# Side-chain swaps in a nanobody against a CRM domain-containing protein

One lysine stands out at this site. It sits in a loop near the end of the target chain, where the starting nanobody meets it with a tryptophan, an aspartate and a stretch of backbone. The target is a CRM domain-containing protein from Methanomicrobiaceae.

Target sequence: MSRRELNKELNELKATVWIGKNGIGESTVEEIKRQIKDSGTIKIKWLRSTDVNPEDIADKTGSTLVQTRGRTMVLQKRKK

Starting nanobody: EVQLVESGGGLVQAGGSLRLSCVASGIPSISLLLAWYRQPPGNERDWVATILGDNPSYADSVKGRFTVSRDNAKNTLYLQMNSLEPEDTATYYCWDNIRGIWGQGTLVTVSS

In silico complex, binder last:
Amino acid sequence: MSRRELNKELNELKATVWIGKNGIGESTVEEIKRQIKDSGTIKIKWLRSTDVNPEDIADKTGSTLVQTRGRTMVLQKRKK
Amino acid sequence: EVQLVESGGGLVQAGGSLRLSCVASGIPSISLLLAWYRQPPGNERDWVATILGDNPSYADSVKGRFTVSRDNAKNTLYLQMNSLEPEDTATYYCWDNIRGIWGQGTLVTVSS
Repeated sequence: MSRRELNKELNELKATVWIGKNGIGESTVEEIKRQIKDSGTIKIKWLRSTDVNPEDIADKTGSTLVQTRGRTMVLQKRKK
Repeated sequence: EVQLVESGGGLVQAGGSLRLSCVASGIPSISLLLAWYRQPPGNERDWVATILGDNPSYADSVKGRFTVSRDNAKNTLYLQMNSLEPEDTATYYCWDNIRGIWGQGTLVTVSS
């Protein structure tokens, strides 16, 4: 299974979390955690003006960073 | 038209095993991001497992007991359920989040 095919499908995944110019607050981190617990995999999108570190968000939410592309990231529930 | 069809549900005693299948039709290849959900009687639909390519993830309640897998040649997603408990009783659904389609569901009943 090629990485190119996986990324192409993930590009079509609908974002369910948007991070605005106020950045990542505690409520946004909790929403990300809840969605990962409820679905296993989510896509997050942010504004061009927002300073977002995808690896930091993955760490804060206990998830695996699967893809970053432009101003989007895909997180998956971490194996224990 | 793209359709997902689950099968393999049934009545099983606690401690038993079942293997569910979800076959996709109407497309040349099944999506790489697929999931299993379940809806216990009278309750909301709960996430069970997701497979992204060949990388699975599981809800805490089923980890170690359930295994999700895929066979791309058969356009089929599987859920192997072991050590079944009465709390696993539910209608199990296949979900393609990319296409936004659900299967019809297959009922699993676990008796004590």

Every structure and effect described here comes from a computed model of the complex, with nothing measured. Residues are numbered sequentially along each chain, without an antibody numbering scheme.

That lysine is the target's Lys77. It forms a salt bridge with the binder's Asp60, packs against Trp47 and hydrogen-bonds to the backbone of Tyr58. Binder Thr50 and Trp47 bond to the backbone of target Ser39. Elsewhere, binder Leu32, Leu33, Leu52 and Ile98 cover a largely nonpolar surface that includes target Met1, Leu6, Leu10, Leu13 and Val66.

Each trial makes one or more swaps in the baseline, the best design up to that point.

## L52R

Is L52R a neutral change for binding? No, it is predicted to be very damaging. Binder Leu52, in CDR2, packs against target Leu6, Leu10, Val66 and Gln76. With arginine, the model finds no reliable placement for the nanobody. A long, charged side chain probably suits this mostly hydrocarbon setting poorly.

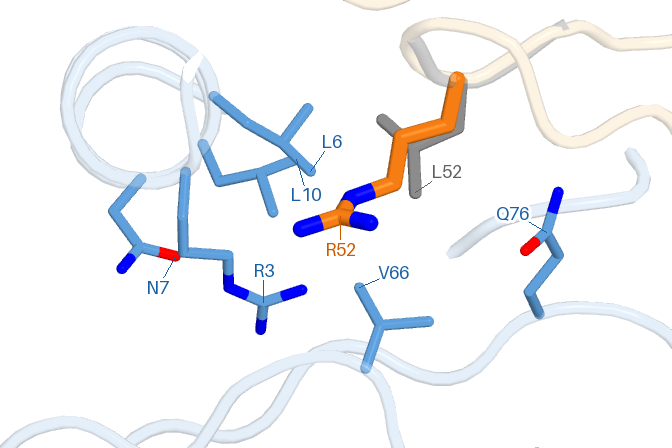
L52R, laid onto the earlier pose near target Leu6, Leu10, Val66 and Gln76, with the old side chain gray, the new one orange and target residues blue. Dashes in these pictures mark polar contacts in a single prediction; the text follows the consensus of the predictions, so the two can differ.

## L33F

Does the L33F variant bind more tightly than the baseline? No, it is predicted to bind less tightly. Binder Leu33, in CDR1, rests against target Leu13 and Thr41, while the phenylalanine variant has no dependable pose. Both side chains are hydrophobic, so the ring's size or shape is the likelier problem.

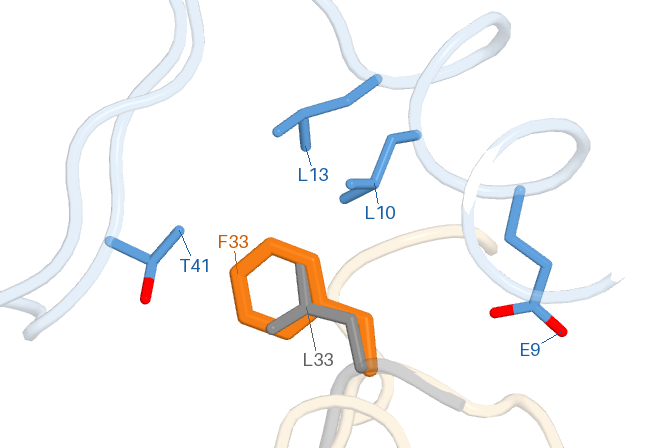
L33F beside target Glu9, Leu10, Leu13 and Thr41.

## S31E+S57H

Is S31E+S57H likely to harm binding? Yes, the predicted loss is large. Binder Ser31 in CDR1 only grazes target Glu9, and Ser57 in CDR2 lies lightly against target Gly40, Gln76 and Lys77. The variant cannot be placed with confidence. Glutamate might repel Glu9, or histidine might crowd its neighbours, but we cannot separate the two.

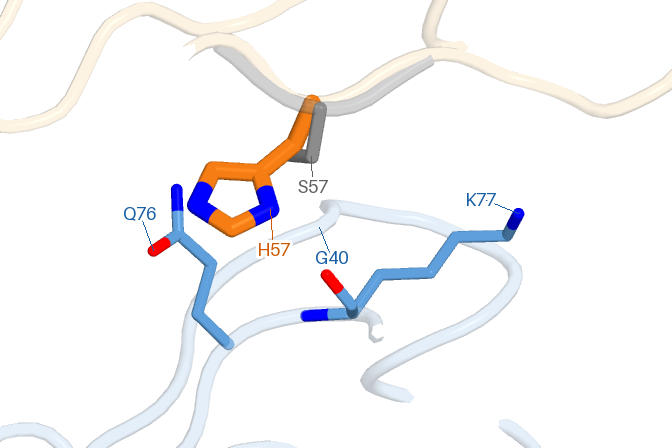
S57H, laid onto the earlier pose near target Gly40, Gln76 and Lys77.

## P56D

Does binding rise after P56D? No, it is predicted to fall. Binder Pro56, in CDR2, packs against target Lys79, and aspartate replaces that contact with a salt bridge. The new bond looks attractive, so the contacts alone do not explain the loss. Charged groups give up favourable contact with water when they pair, and this pair may not repay the cost.

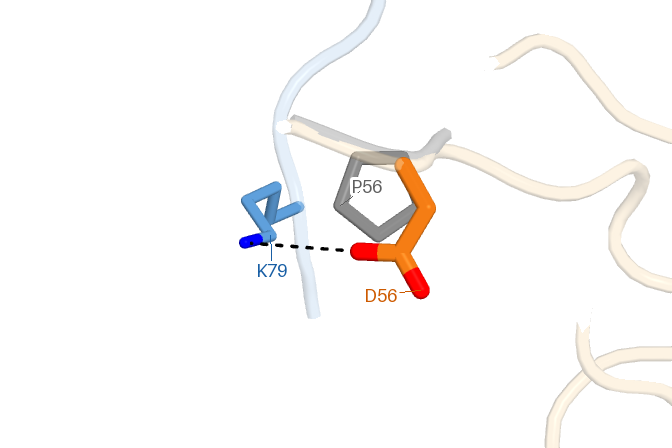
P56D beside target Lys79.

## G53Y

Does G53Y leave binding much as it was? Yes, it is predicted to be neutral. Binder Gly53, in CDR2, hardly reaches target Met1 and Leu6, whereas tyrosine packs against Leu6. There seems to be room for a ring, but the added contact brings no clear benefit, and glycine stays.

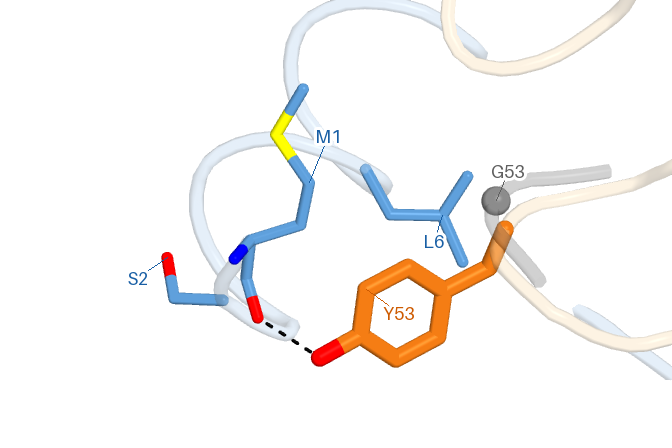
G53Y near target Met1, Ser2 and Leu6.

## S57E+N97V

Does S57E+N97V give a tighter binder than the baseline? No, a much weaker one is predicted. Binder Ser57 has only glancing contact with target Gly40, Gln76 and Lys77, while Asn97 in CDR3 packs against target Leu13. Glutamate near a lysine and valine near a leucine both sound reasonable, yet no trustworthy pose emerges. Either swap could be responsible.

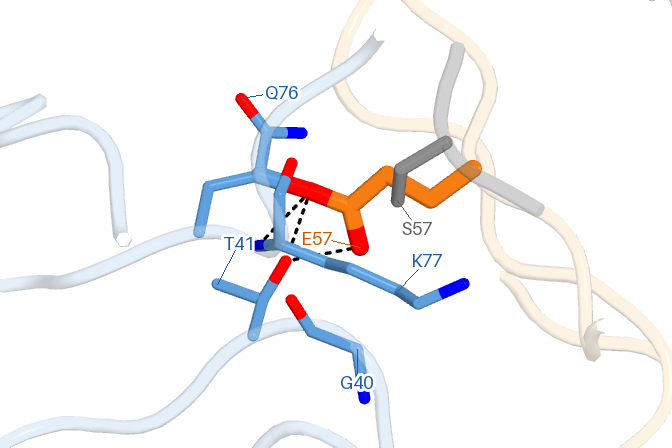
S57E near target Gly40, Thr41, Gln76 and Lys77.

## G53S

Should we expect G53S to hurt binding? No, the prediction is essentially unchanged. Glycine at this binder position skims target Met1 and Leu6, and serine merely skims Leu6. A small polar group appears to offer these nonpolar neighbours little, and the baseline stands.

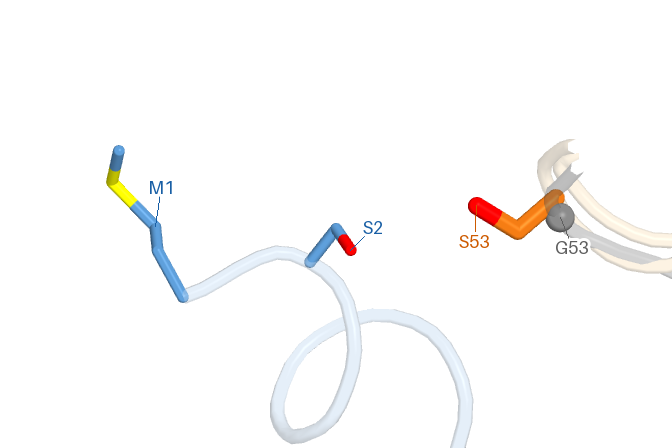
G53S near target Met1 and Ser2.

## G53L

Does binding go up with G53L? Yes, it is predicted to rise. Binder Leu53 packs against target Met1, which glycine scarcely reaches, although neighbouring Leu52 loses its packing on target Leu10. Neither tyrosine nor serine packs on Met1, so leucine may have the right reach and shape for that flexible, nonpolar side chain. G53L joins the baseline.

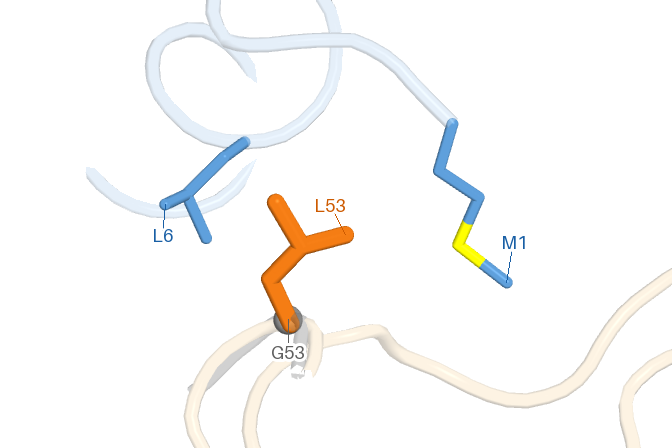
G53L beside target Met1 and Leu6.

## L32I+Y58W

Is L32I+Y58W neutral for binding? No, it is predicted to be detrimental. In CDR1, binder Leu32 packs on target Met1, Glu5, Leu6 and Glu9. Isoleucine trades Glu5 for Leu10 and keeps a backbone hydrogen bond to Glu9. In CDR2, Trp58 keeps the backbone bond that Tyr58 makes to target Lys77.

Binder Trp47 and Pro56 gain packing on target Lys37 and Lys79 respectively, while binder Lys63 loses a hydrogen bond to the Lys79 backbone. These mixed changes neither explain the decline nor single out one swap.

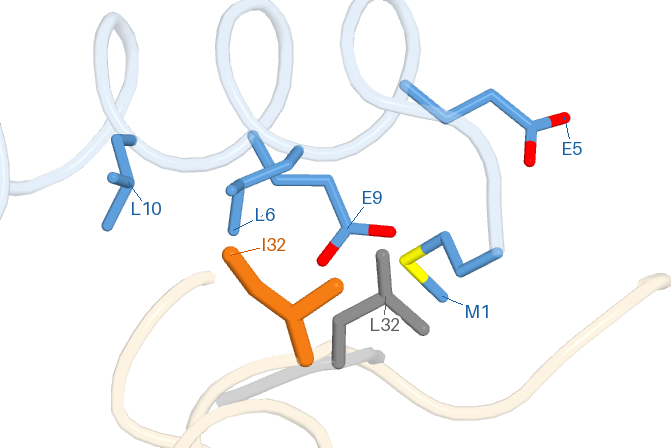
L32I among target Met1, Glu5, Leu6, Glu9 and Leu10.

## L52Y

Does the L52Y variant hold the target more tightly than the baseline? No, far less tightly, by prediction. Binder Leu52 now sits against target Leu6, Val66 and Gln76, and with tyrosine the model settles on no convincing pose. The ring tolerated at position 53 may be too bulky one residue earlier.

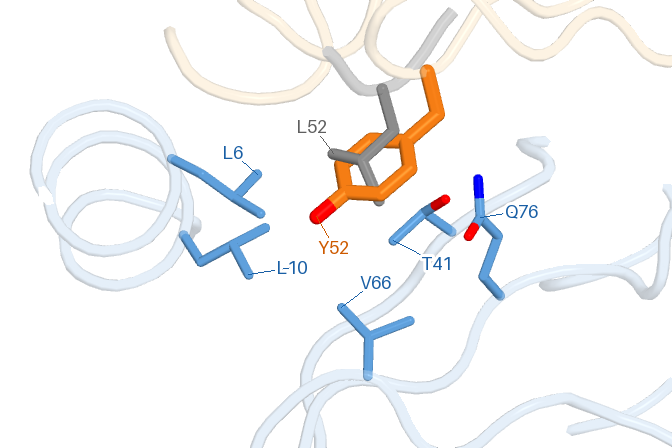
L52Y near target Leu6, Leu10, Thr41, Val66 and Gln76.

## N55S+S57V

Is N55S+S57V likely to be harmful? No, it is predicted to help. Both swaps lie in CDR2. Binder Asn55 makes a backbone hydrogen bond to target Gln76, while Ser55 bonds to target Lys79 instead. Val57 packs against Gln76 and Lys77, which serine only brushes. Binder Lys63 loses its bond to the Lys79 backbone.

Glutamine and lysine have hydrocarbon stems beneath their polar tips, and a compact valine plausibly lies well against them. The credit belongs to the pair, however, and both swaps are carried forward.

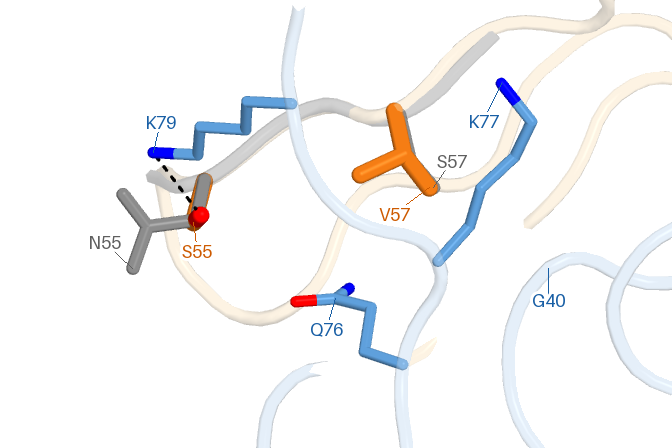
N55S+S57V near target Gly40, Gln76, Lys77 and Lys79.

## P56T

Does binding increase after P56T? Yes, an increase is predicted. In this baseline, binder Pro56 makes only faint contact with target Lys79, and so does threonine. The differences lie elsewhere: binder Ser55 gains a hydrogen bond to target Gln76, the backbone of binder Leu33 gains one to target Glu9, and binder Lys63 stops packing on target Lys80.

The benefit may be indirect, through a resettling of CDR2. Removing proline is unlikely to be the whole explanation, since aspartate did that in an earlier baseline and fared worse. P56T is kept.

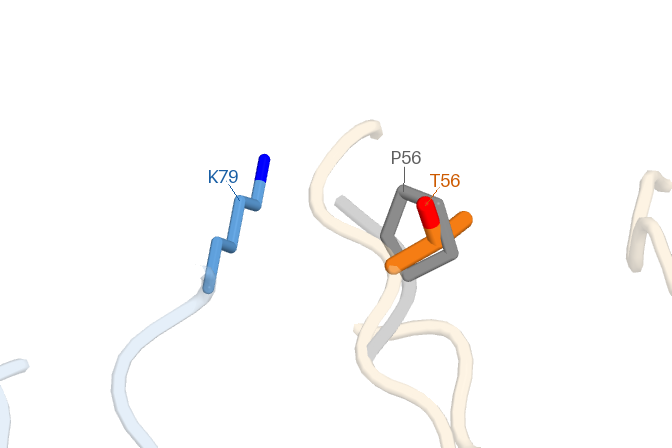
P56T near target Lys79.

## S29R+L34A

Is S29R+L34A a neutral change? No, it is predicted to be beneficial. Neither Ser29 nor Leu34, both in the binder's CDR1, has a lasting contact with the target. Arg29 forms a salt bridge with target Glu9, while Ala34 remains out of contact. Binder Ile98 gains packing on target Leu10, but binder Leu33 loses its backbone bond to Glu9, and Asn97 no longer packs on target Leu13.

The salt bridge is the most visible explanation, though alanine could be altering how the loop sits. Both swaps enter the baseline.

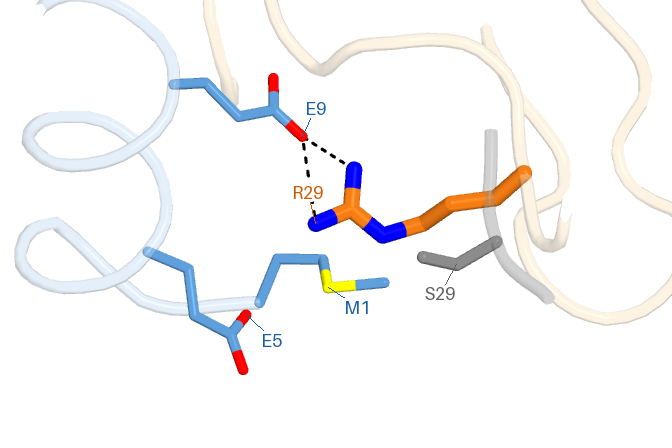
S29R near target Met1, Glu5 and Glu9.

## T50I+L52V

Does the T50I+L52V variant bind more tightly than the baseline? No, its predicted binding is much weaker. In CDR2, binder Thr50 hydrogen-bonds to the backbone of target Ser39, and Leu52 packs on target Leu6 and Val66. The variant's pose is too uncertain to read. Isoleucine lacks threonine's hydroxyl and valine is shorter than leucine, so either or both could undo the fit.

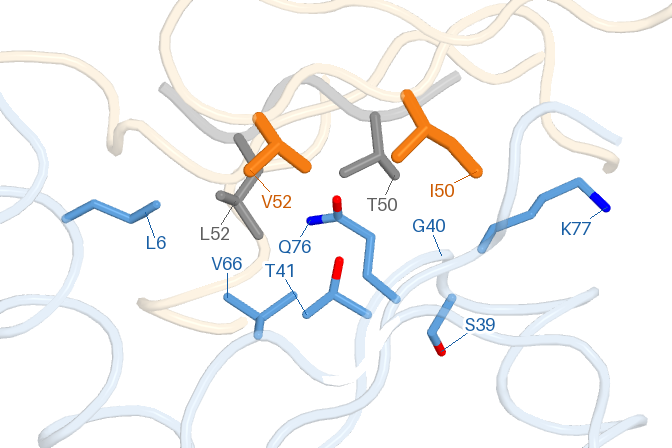
T50I+L52V near target Leu6, Ser39, Gly40, Thr41, Val66 and Gln76.

## L52Q

Is L52Q likely to damage binding? Yes, the model predicts a severe loss. Binder Gln52 retains leucine's packing on target Leu6 and Val66 and adds a hydrogen bond to target Gln76. Around it, however, binder Thr50 loses its bond to target Ser39, Leu53 its packing on Leu6, and Ser55 its bond to Gln76. Accommodating a polar amide here appears to unsettle the rest of CDR2.

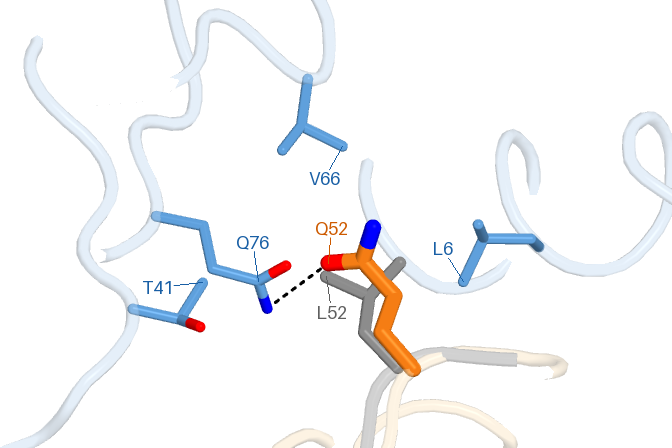
L52Q among target Leu6, Thr41, Val66 and Gln76.

## L53I

Does binding rise with L53I? No, it is predicted to fall steeply. Binder Leu53 now packs on both target Met1 and Leu6, whereas isoleucine keeps only Leu6. The two are isomers, but isoleucine branches next to the backbone, which may shorten its reach or strain the loop. The lost Met1 contact fits the earlier results here, though it may not account for so large a drop.

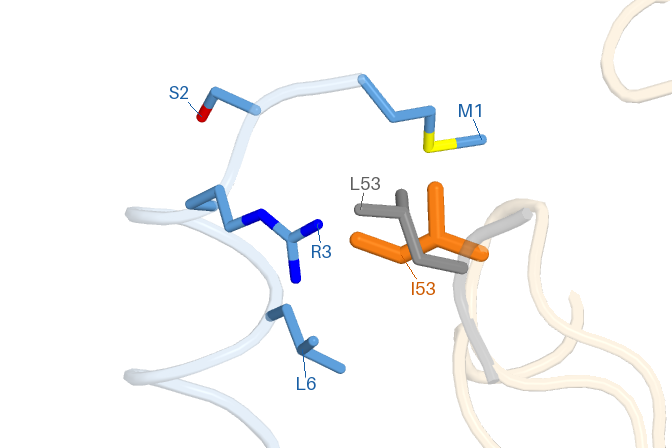
L53I near target Met1, Ser2, Arg3 and Leu6.

## L52V+L53V

Is L52V+L53V neutral as far as binding goes? No, it is predicted to be strongly detrimental. Both binder valines still touch target Leu6, but position 52 loses target Val66 and position 53 loses Met1. Binder Ser55 also loses its bond to target Gln76, and Ile98 its packing on target Leu10. The shorter side chains probably leave this surface underfilled, although we cannot apportion the loss between them.

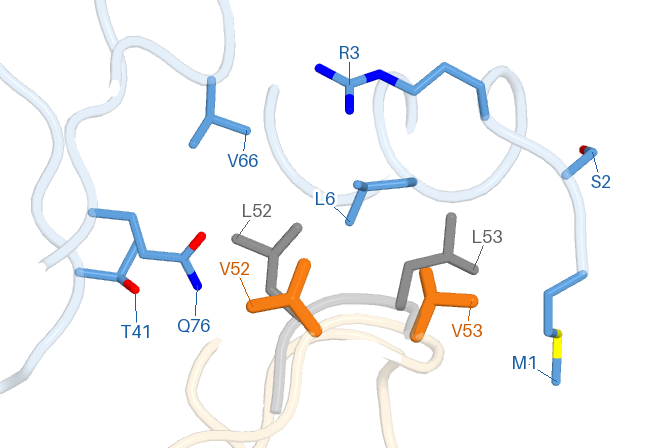
L52V+L53V near target Met1, Leu6, Thr41, Val66 and Gln76.

## The resulting design

The best design carries S29R+L34A+G53L+N55S+P56T+S57V. It is predicted to bind far better than the starting nanobody, and its interface is modelled with confidence.

Final nanobody: EVQLVESGGGLVQAGGSLRLSCVASGIPRISLLAAWYRQPPGNERDWVATILLDSTVYADSVKGRFTVSRDNAKNTLYLQMNSLEPEDTATYYCWDNIRGIWGQGTLVTVSS

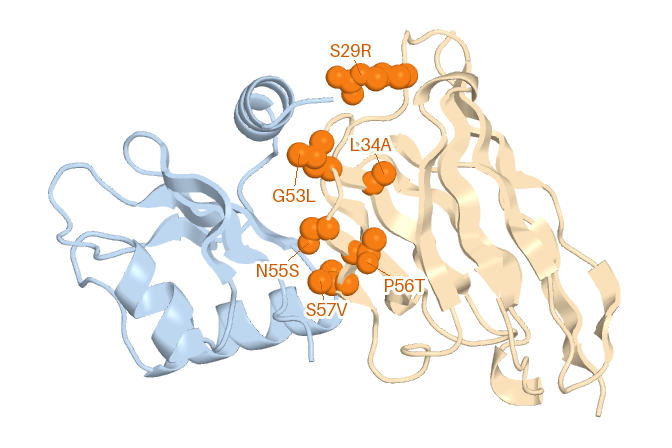
The whole final complex, with the target pale blue, the binder pale orange and the side chains that differ from the start as orange spheres.

## What does this target want from a binder?

The predictions favor aliphatic side chains of the right shape on the target's nonpolar surface. That means leucine at binder position 52, against Leu6 and Val66, and at 53, against Met1 and Leu6. Binder Leu32, Leu33 and Ile98 extend this cover across target Glu9, Leu10 and Leu13.

Around that core, the favored design keeps binder Trp47 and Thr50 bonded to the target's Ser39 backbone, and binder Asp60 and the Tyr58 backbone bonded to target Lys77. It adds Arg29 opposite Glu9, a small polar Ser55 at Gln76, and Val57 against Gln76 and Lys77, though each of these arrived with a partner swap. Threonine is preferred at 56, apparently for indirect reasons.

The predictions argue against arginine, tyrosine or glutamine at 52, isoleucine at 53, valines at both together, phenylalanine at 33 and aspartate at 56. They also show that a new salt bridge or hydrogen bond can accompany weaker modelled binding, so each should be weighed against the contacts it displaces.